Researcher: The target is a eukaryotic peptidylprolyl isomerase: MIRGHFPVHQRPPVSLPWPHPCVVKTYYSTMGVTIEKITSGDGVNFPKKGDKVTIHYVGTLKADGKKFDSSRDRNEPFETKIGVGKVIRGWDEGVPQLSLGEKARLIITSDYGYGGGGYPPVIPAHADLIFEVELLKIN

The starting binder is a nanobody: QLQLVESGGGLVQAGGSMRLSCAASGSIAGSVMGWHRQAPGKQRELVAAIARDLTYVDDSVKGRFTISRDNTKNTVYLQMNSLKVEDTAVYYCARRGNPLQKGGDYWGQGTQVTVSS

Co-folded model of the target and the binder:
């Protein structure tokens, strides 16, 4: 009884024990940004400090899921230099951990985002943020 | 280069009303626009902001101040009612940069609002 694969007519993970499952530690980090992989990248090409990255993203507030910004809505990928303070700290530290082609969710605490000031009216004070990002191009 | 020009400031008695205008030299339709103020000896603080149909008004002026805009005139307004002496400050219009990127804010020169008792 264990590790959790599911027949077609689903019943839940039902009455319970172990591995062990499954503590998938998707807990948000107190280090400011936590990465949840959605789609693997190439596993070899990672942005370095100062690289230009091209990214599609959707930004939402963690508290209620409201979207505050999206490059996909504009149908125009976002380009920036990474690791050099041109974007919020959660991106500068999170994006270099993605390989080319990776799609991931960046969970960003407010102090790595917009802090106590927010970006009103779209991002309130002390807001934790979730960015679903796709690394399309490096340089 | 985008320029923001504030107008409508001046002297007003407590309890009075005043409307500030901020004319932009270019389109503001897709931007977050804001009004900030700086009272003597204090840090500049956000008073109100507008993005599309969303507005923010600071708690200290909630119910008294209203932000609005007219995209056809590229103008942002701050309607100030029930003015108090503590509302005395230089008021600055701002266009905020992209929320994701740091920097890129544009600021007006400011307009003085003085509320007399």

How does it sit?

Modeller: All structures and binding changes here are computed predictions, not laboratory measurements. Numbering is sequential along each chain, with no antibody scheme.

The binder's CDR3 places L100 in a hydrophobic pocket formed by target Y57, F78, V87, I88, W91 and F131, while its backbone hydrogen-bonds to target K86, I88, Y114 and Y119. Binder V32, R96 and P99 lie against target Y119, and binder L46, A51, L54 and Y56 cover P120 and P121 in the same target loop.

Researcher: What does the first trial do, with G30Y in CDR1 and L100V and Q101R in CDR3?

Modeller: Predicted binding is improved, and all three are carried forward. The smaller V100 stays in the pocket, though it loses its packing against target I88 and its hydrogen bond to Y114. R101 still touches target F78 and adds a hydrogen bond to the E79 backbone, while binder P99 gains target F68. Position 30 has no steady contact either way. No single substitution can be credited.

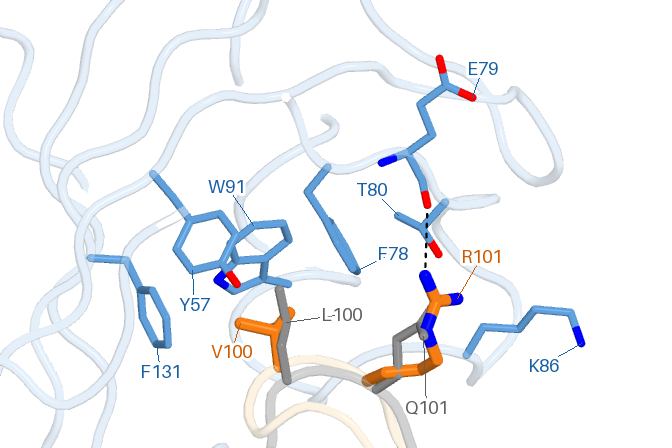
L100V and Q101R, with old side chains gray, new ones orange, and target residues including Y57, F78, E79 and W91 blue. Dashes in these pictures mark polar contacts in a single prediction; only those that persist from model to model count as bonds in the text.

Researcher: And L54I, in CDR2?

Modeller: Predicted binding is essentially unchanged, so leucine stays. Both side chains rest on target P121, and their similar size and hydrophobicity probably make them interchangeable.

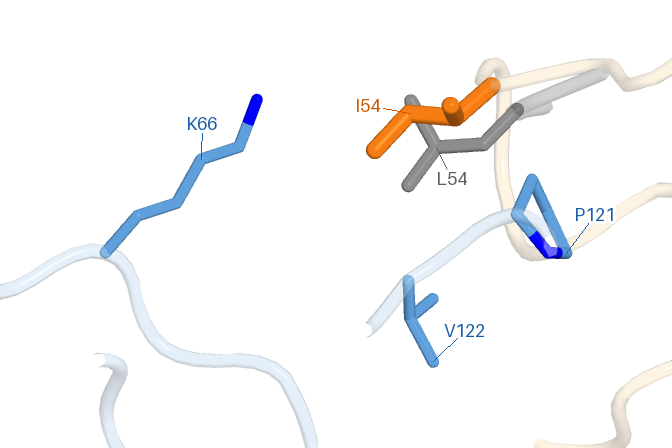
L54I with target K66, P121 and V122.

Researcher: What about R96L in CDR3?

Modeller: It scores far below the best design so far. Arginine lies against target Y119, whereas with leucine the binder cannot be placed reliably. A short, branched side chain may be a poor partner for that ring, but there are no dependable new contacts to confirm it.

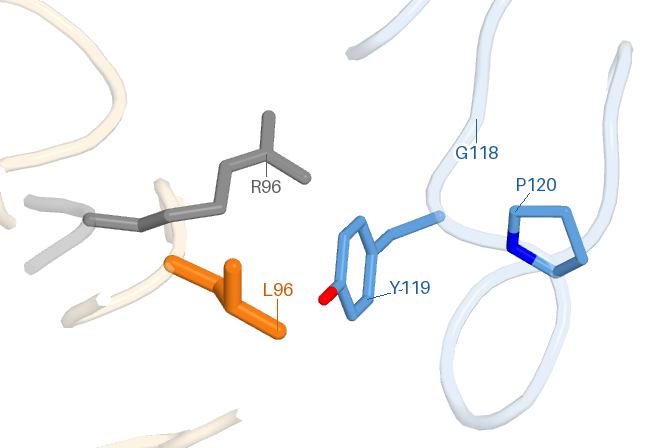
R96L with target G118, Y119 and P120.

Researcher: How does the neighbouring substitution G97N fare?

Modeller: It comes out ahead in the prediction and is kept. Glycine makes a backbone hydrogen bond to target Y119, while asparagine has no consistent partner, so these contacts do not explain the gain.

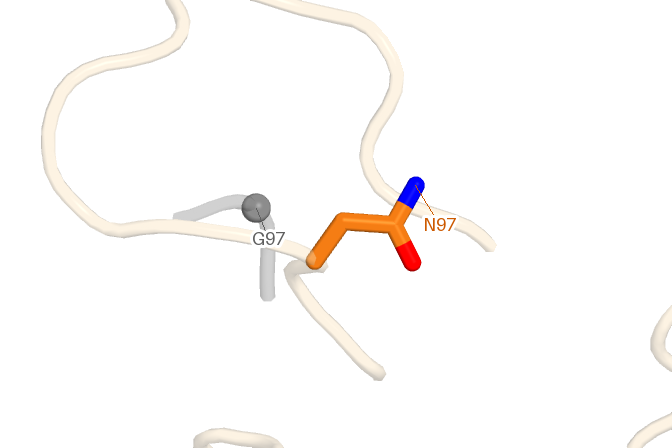
G97N, with the old binder overlaid on the new pose and no target residue near enough to draw.

Researcher: Suppose Y30T is combined with A49G and L54F in CDR2?

Modeller: The predicted effect is strongly negative. Binder Y30 by now touches target R74, as does its replacement. G49 grazes only target P121, where alanine also brushes P120. F54 retains target P121 and V122 and adds K66. Meanwhile binder V100 loses its backbone hydrogen bond to target Y114, which the best design so far has regained. The changes may unsettle CDR3 from a distance, but their shares cannot be separated.

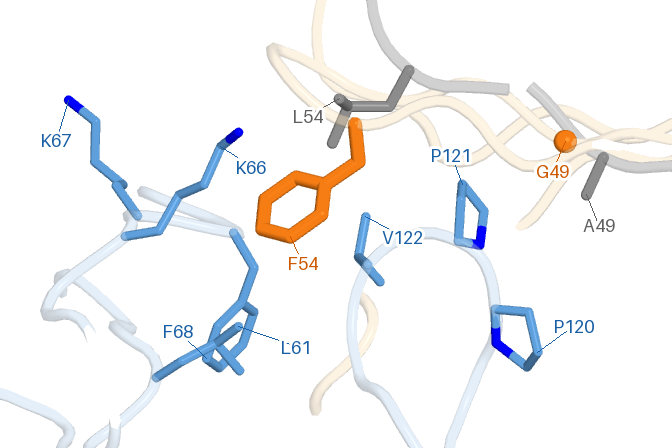
L54F and A49G with target residues including K66, P120, P121 and V122.

Researcher: What happens with A51S, R52F and Y56G, all in CDR2?

Modeller: That design comes out far behind in the prediction. Position 51 trades target P121 for V122 and a hydrogen bond to the F68 backbone. F52 lies along target K67 to S70 and D73, where arginine makes only glancing contact. However, removing the Y56 ring gives up most of its contact with target P120 and P121. Binder L54 also leaves P121, although A49 moves closer, and binder V100 and K102 lose packing against target I88 and V87, respectively. The new contacts apparently cannot replace the old.

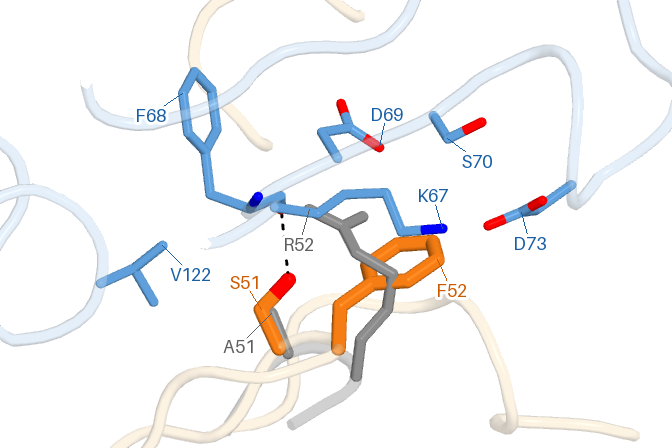
R52F and A51S with target K67 to S70, D73 and V122, the old binder overlaid on the new pose.

Researcher: And Y56L together with V100W and K102H?

Modeller: Predicted binding is sharply reduced. Beforehand, Y56 covers the two target prolines, V100 occupies the pocket, and K102 lies against target V87 and I88 with a backbone bond to K86. Afterwards, no reliable pose emerges. Tryptophan may be too bulky for the pocket, though either accompanying substitution could contribute.

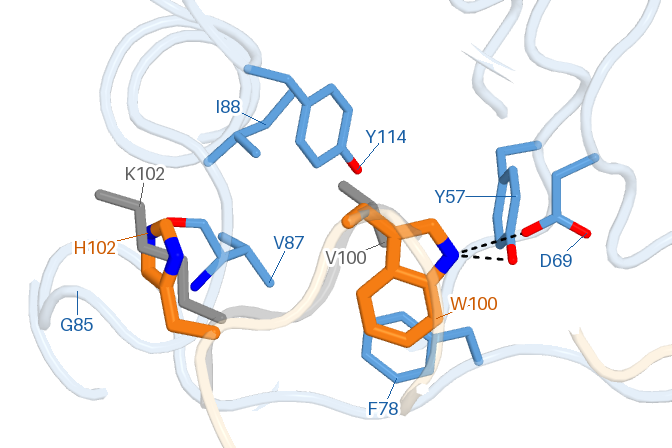
V100W and K102H with target residues including Y57, F78, V87 and I88.

Researcher: What of R96F, V100M and K102D in CDR3?

Modeller: The design scores about level with the best so far, which stays in place. F96 preserves the contact with target Y119, but the pose shifts. M100 keeps only target F78 and the hydrogen bond to Y114, D102 has no steady partner, and several contacts with target Y119 to P121 disappear. In possible compensation, binder N97 hydrogen-bonds to target R74, and binder R95 forms a salt bridge with target E76, albeit near the like charge of R74.

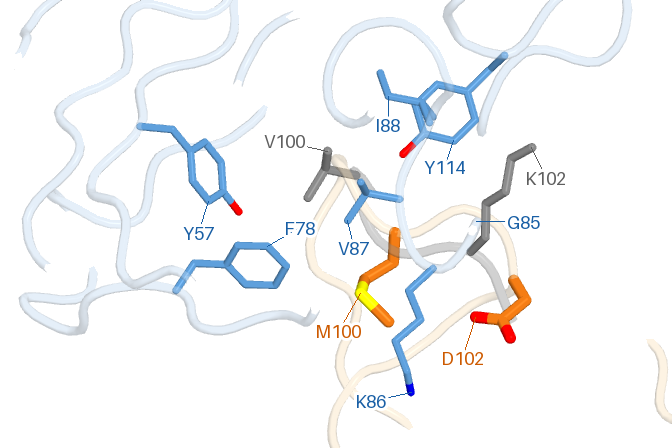
V100M and K102D with target residues including F78, K86, V87 and Y114.

Researcher: What does V100Y do alone?

Modeller: It scores far below the best design so far. Tyrosine keeps valine's backbone bonds and adds hydrogen bonds to target Y57 and D69, but loses packing against F78 and I88, while binder K102 loses target V87. I infer that a large, polar-tipped ring fits this pocket less well than a compact aliphatic group, despite the extra hydrogen bonds.

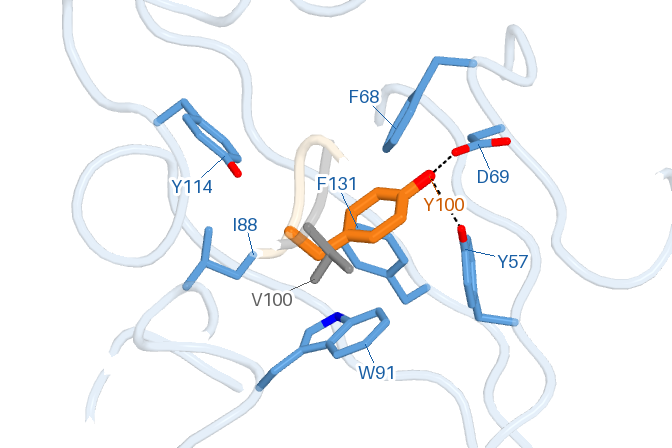
V100Y with target residues including Y57, D69, W91 and F131.

Researcher: And Y56I, back in CDR2?

Modeller: The predicted effect is negative. Isoleucine touches target P121 but no longer P120, and binder V100 exchanges packing against target I88 for Y57 and V87. Aromatic faces stack well on proline rings, so tyrosine probably spans the pair better.

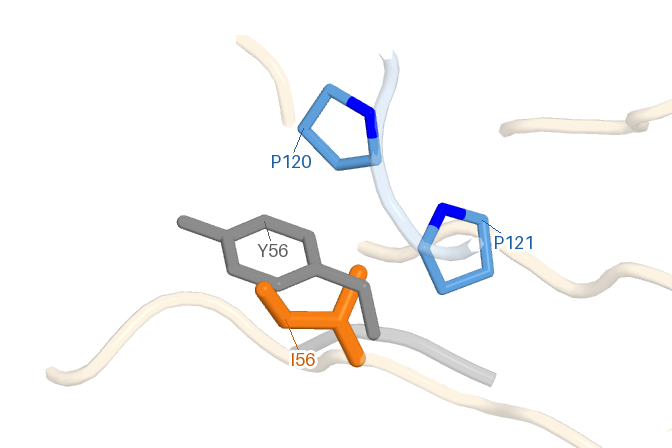
Y56I with target P120 and P121.

Researcher: How does L54I fare now that N97 is present?

Modeller: Predicted binding is again about unchanged, and leucine remains. Here leucine touches target P121 and V122, while isoleucine reaches only P121, suggesting that the V122 contact matters little.

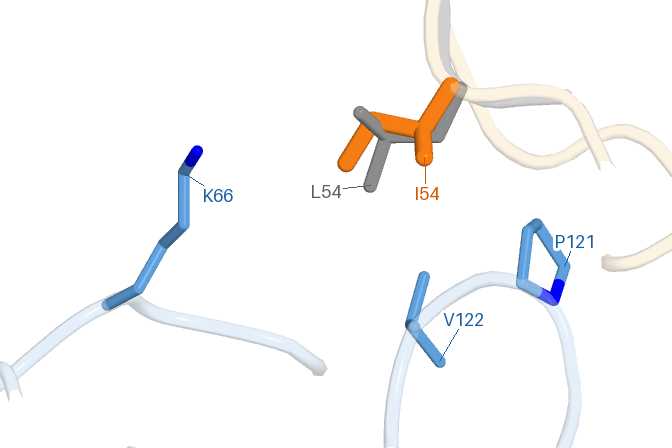
L54I beside target K66, P121 and V122.

Researcher: What about A49K in CDR2?

Modeller: It falls far behind in the prediction. Alanine sits at the fringe of target P120 and P121. Lysine only brushes those and Y119, and binder framework residue L46 loses its contact with P120. A long, charged side chain with no acidic partner may disturb this largely nonpolar patch.

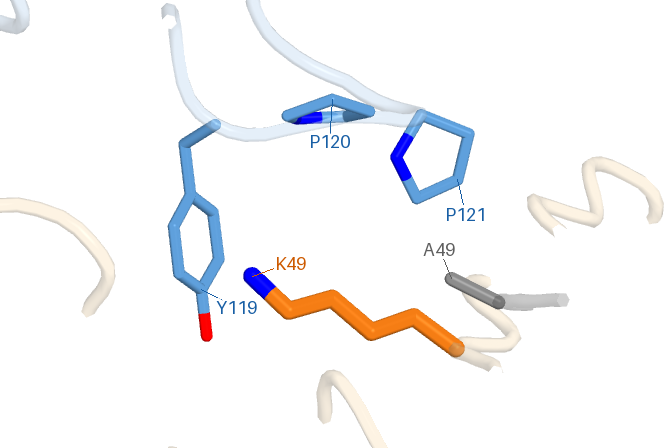
A49K with target Y119, P120 and P121.

Researcher: And T55W in CDR2, with P99G and K102I in CDR3?

Modeller: Predicted binding is reduced. Position 55 only skims target P121 either way, and I102 preserves lysine's contacts. The clearest change is at 99: proline nestles against target D69, Y114 and Y119, whereas glycine offers just a backbone hydrogen bond to D69. Losing the ring's surface and rigidity is a plausible cause, though this trial does not isolate it.

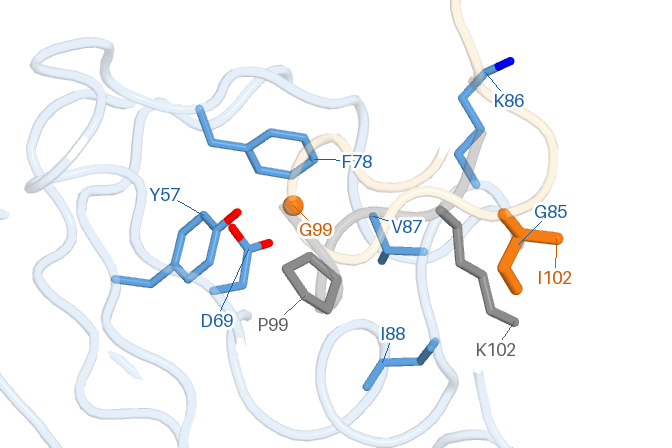
P99G and K102I with target residues including D69, K86, V87 and I88, the old binder overlaid on the new pose.

Researcher: What follows from N98P in CDR3?

Modeller: It scores far above the best design so far and is adopted. Asparagine touches only target F78. Proline settles among target F68, D69, Y114, Y119, V122 and I123, with a backbone hydrogen bond to Y57. The pose shifts, so binder P99 now fills the pocket that V100 held. Binder V32 moves from target Y119 to V122, binder L46 leaves target P120, and binder R95 pairs with target E76, near R74. Consecutive prolines may stiffen the loop into a matching shape, which would suit an enzyme that acts on proline-containing peptides.

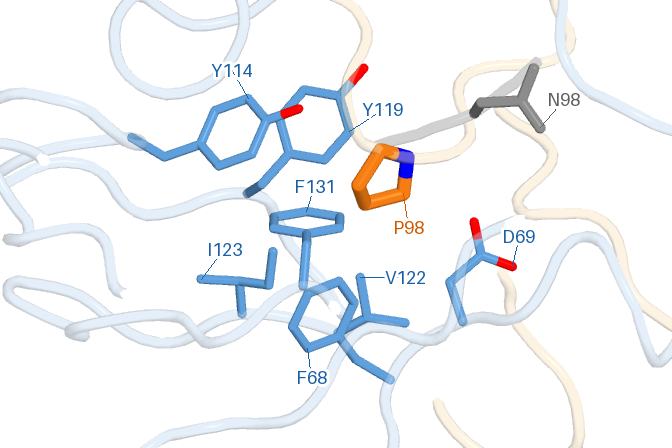
N98P with target residues including F68, D69, Y114, Y119, V122 and I123.

Researcher: What about R52Y and T55S in CDR2, plus R96S?

Modeller: The predicted effect is negative, so they are not kept. Position 52 shifts its faint contact from target K67 to F68, D69 and D73, and position 55 still skims target P121. S96 retains both the packing and the backbone hydrogen bond with target Y119. These contacts leave the decline unexplained.

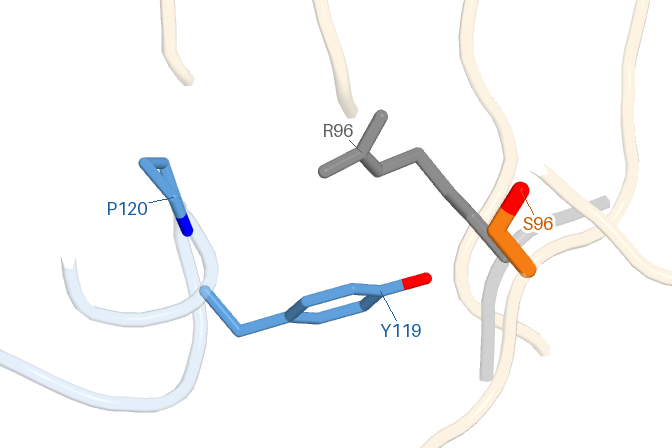
R96S with target Y119 and P120.

Researcher: Which design is best overall?

Modeller: The one carrying G30Y, G97N, N98P, L100V and Q101R, which scores far above the start and has a confidently predicted interface: QLQLVESGGGLVQAGGSMRLSCAASGSIAYSVMGWHRQAPGKQRELVAAIARDLTYVDDSVKGRFTISRDNTKNTVYLQMNSLKVEDTAVYYCARRNPPVRKGGDYWGQGTQVTVSS

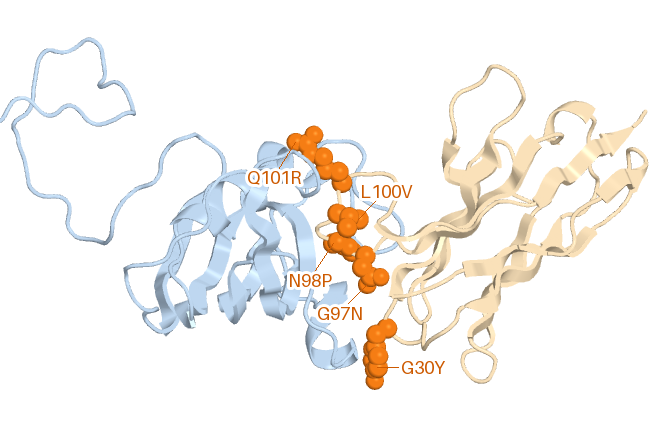
The final complex, with the target pale blue, the binder pale orange and side chains that differ from the start as orange spheres.

Researcher: So what does this target want from a binder?

Modeller: The predictions favor compact, nonpolar CDR3 side chains in the aromatic pocket: binder P98 and P99, with V100 alongside on target F78. The loop's backbone hydrogen-bonds to target Y57, K86, I88 and Y114. Polar side chains suit the rim, where binder N97 bonds to target D69, R95 to target E76, and R101 to the target backbone at G85 and V87.

They also favor covering the target's Y119 to P121 loop, with an aromatic ring at binder position 56, leucine or isoleucine at 54, and arginine at 96, although phenylalanine there is tolerated in one combination. They argue against lysine at 49, leucine at 96 and tyrosine at 100. Tryptophan at 100 and glycine at 56 or 99 also look unfavorable, though that evidence comes only from combined substitutions.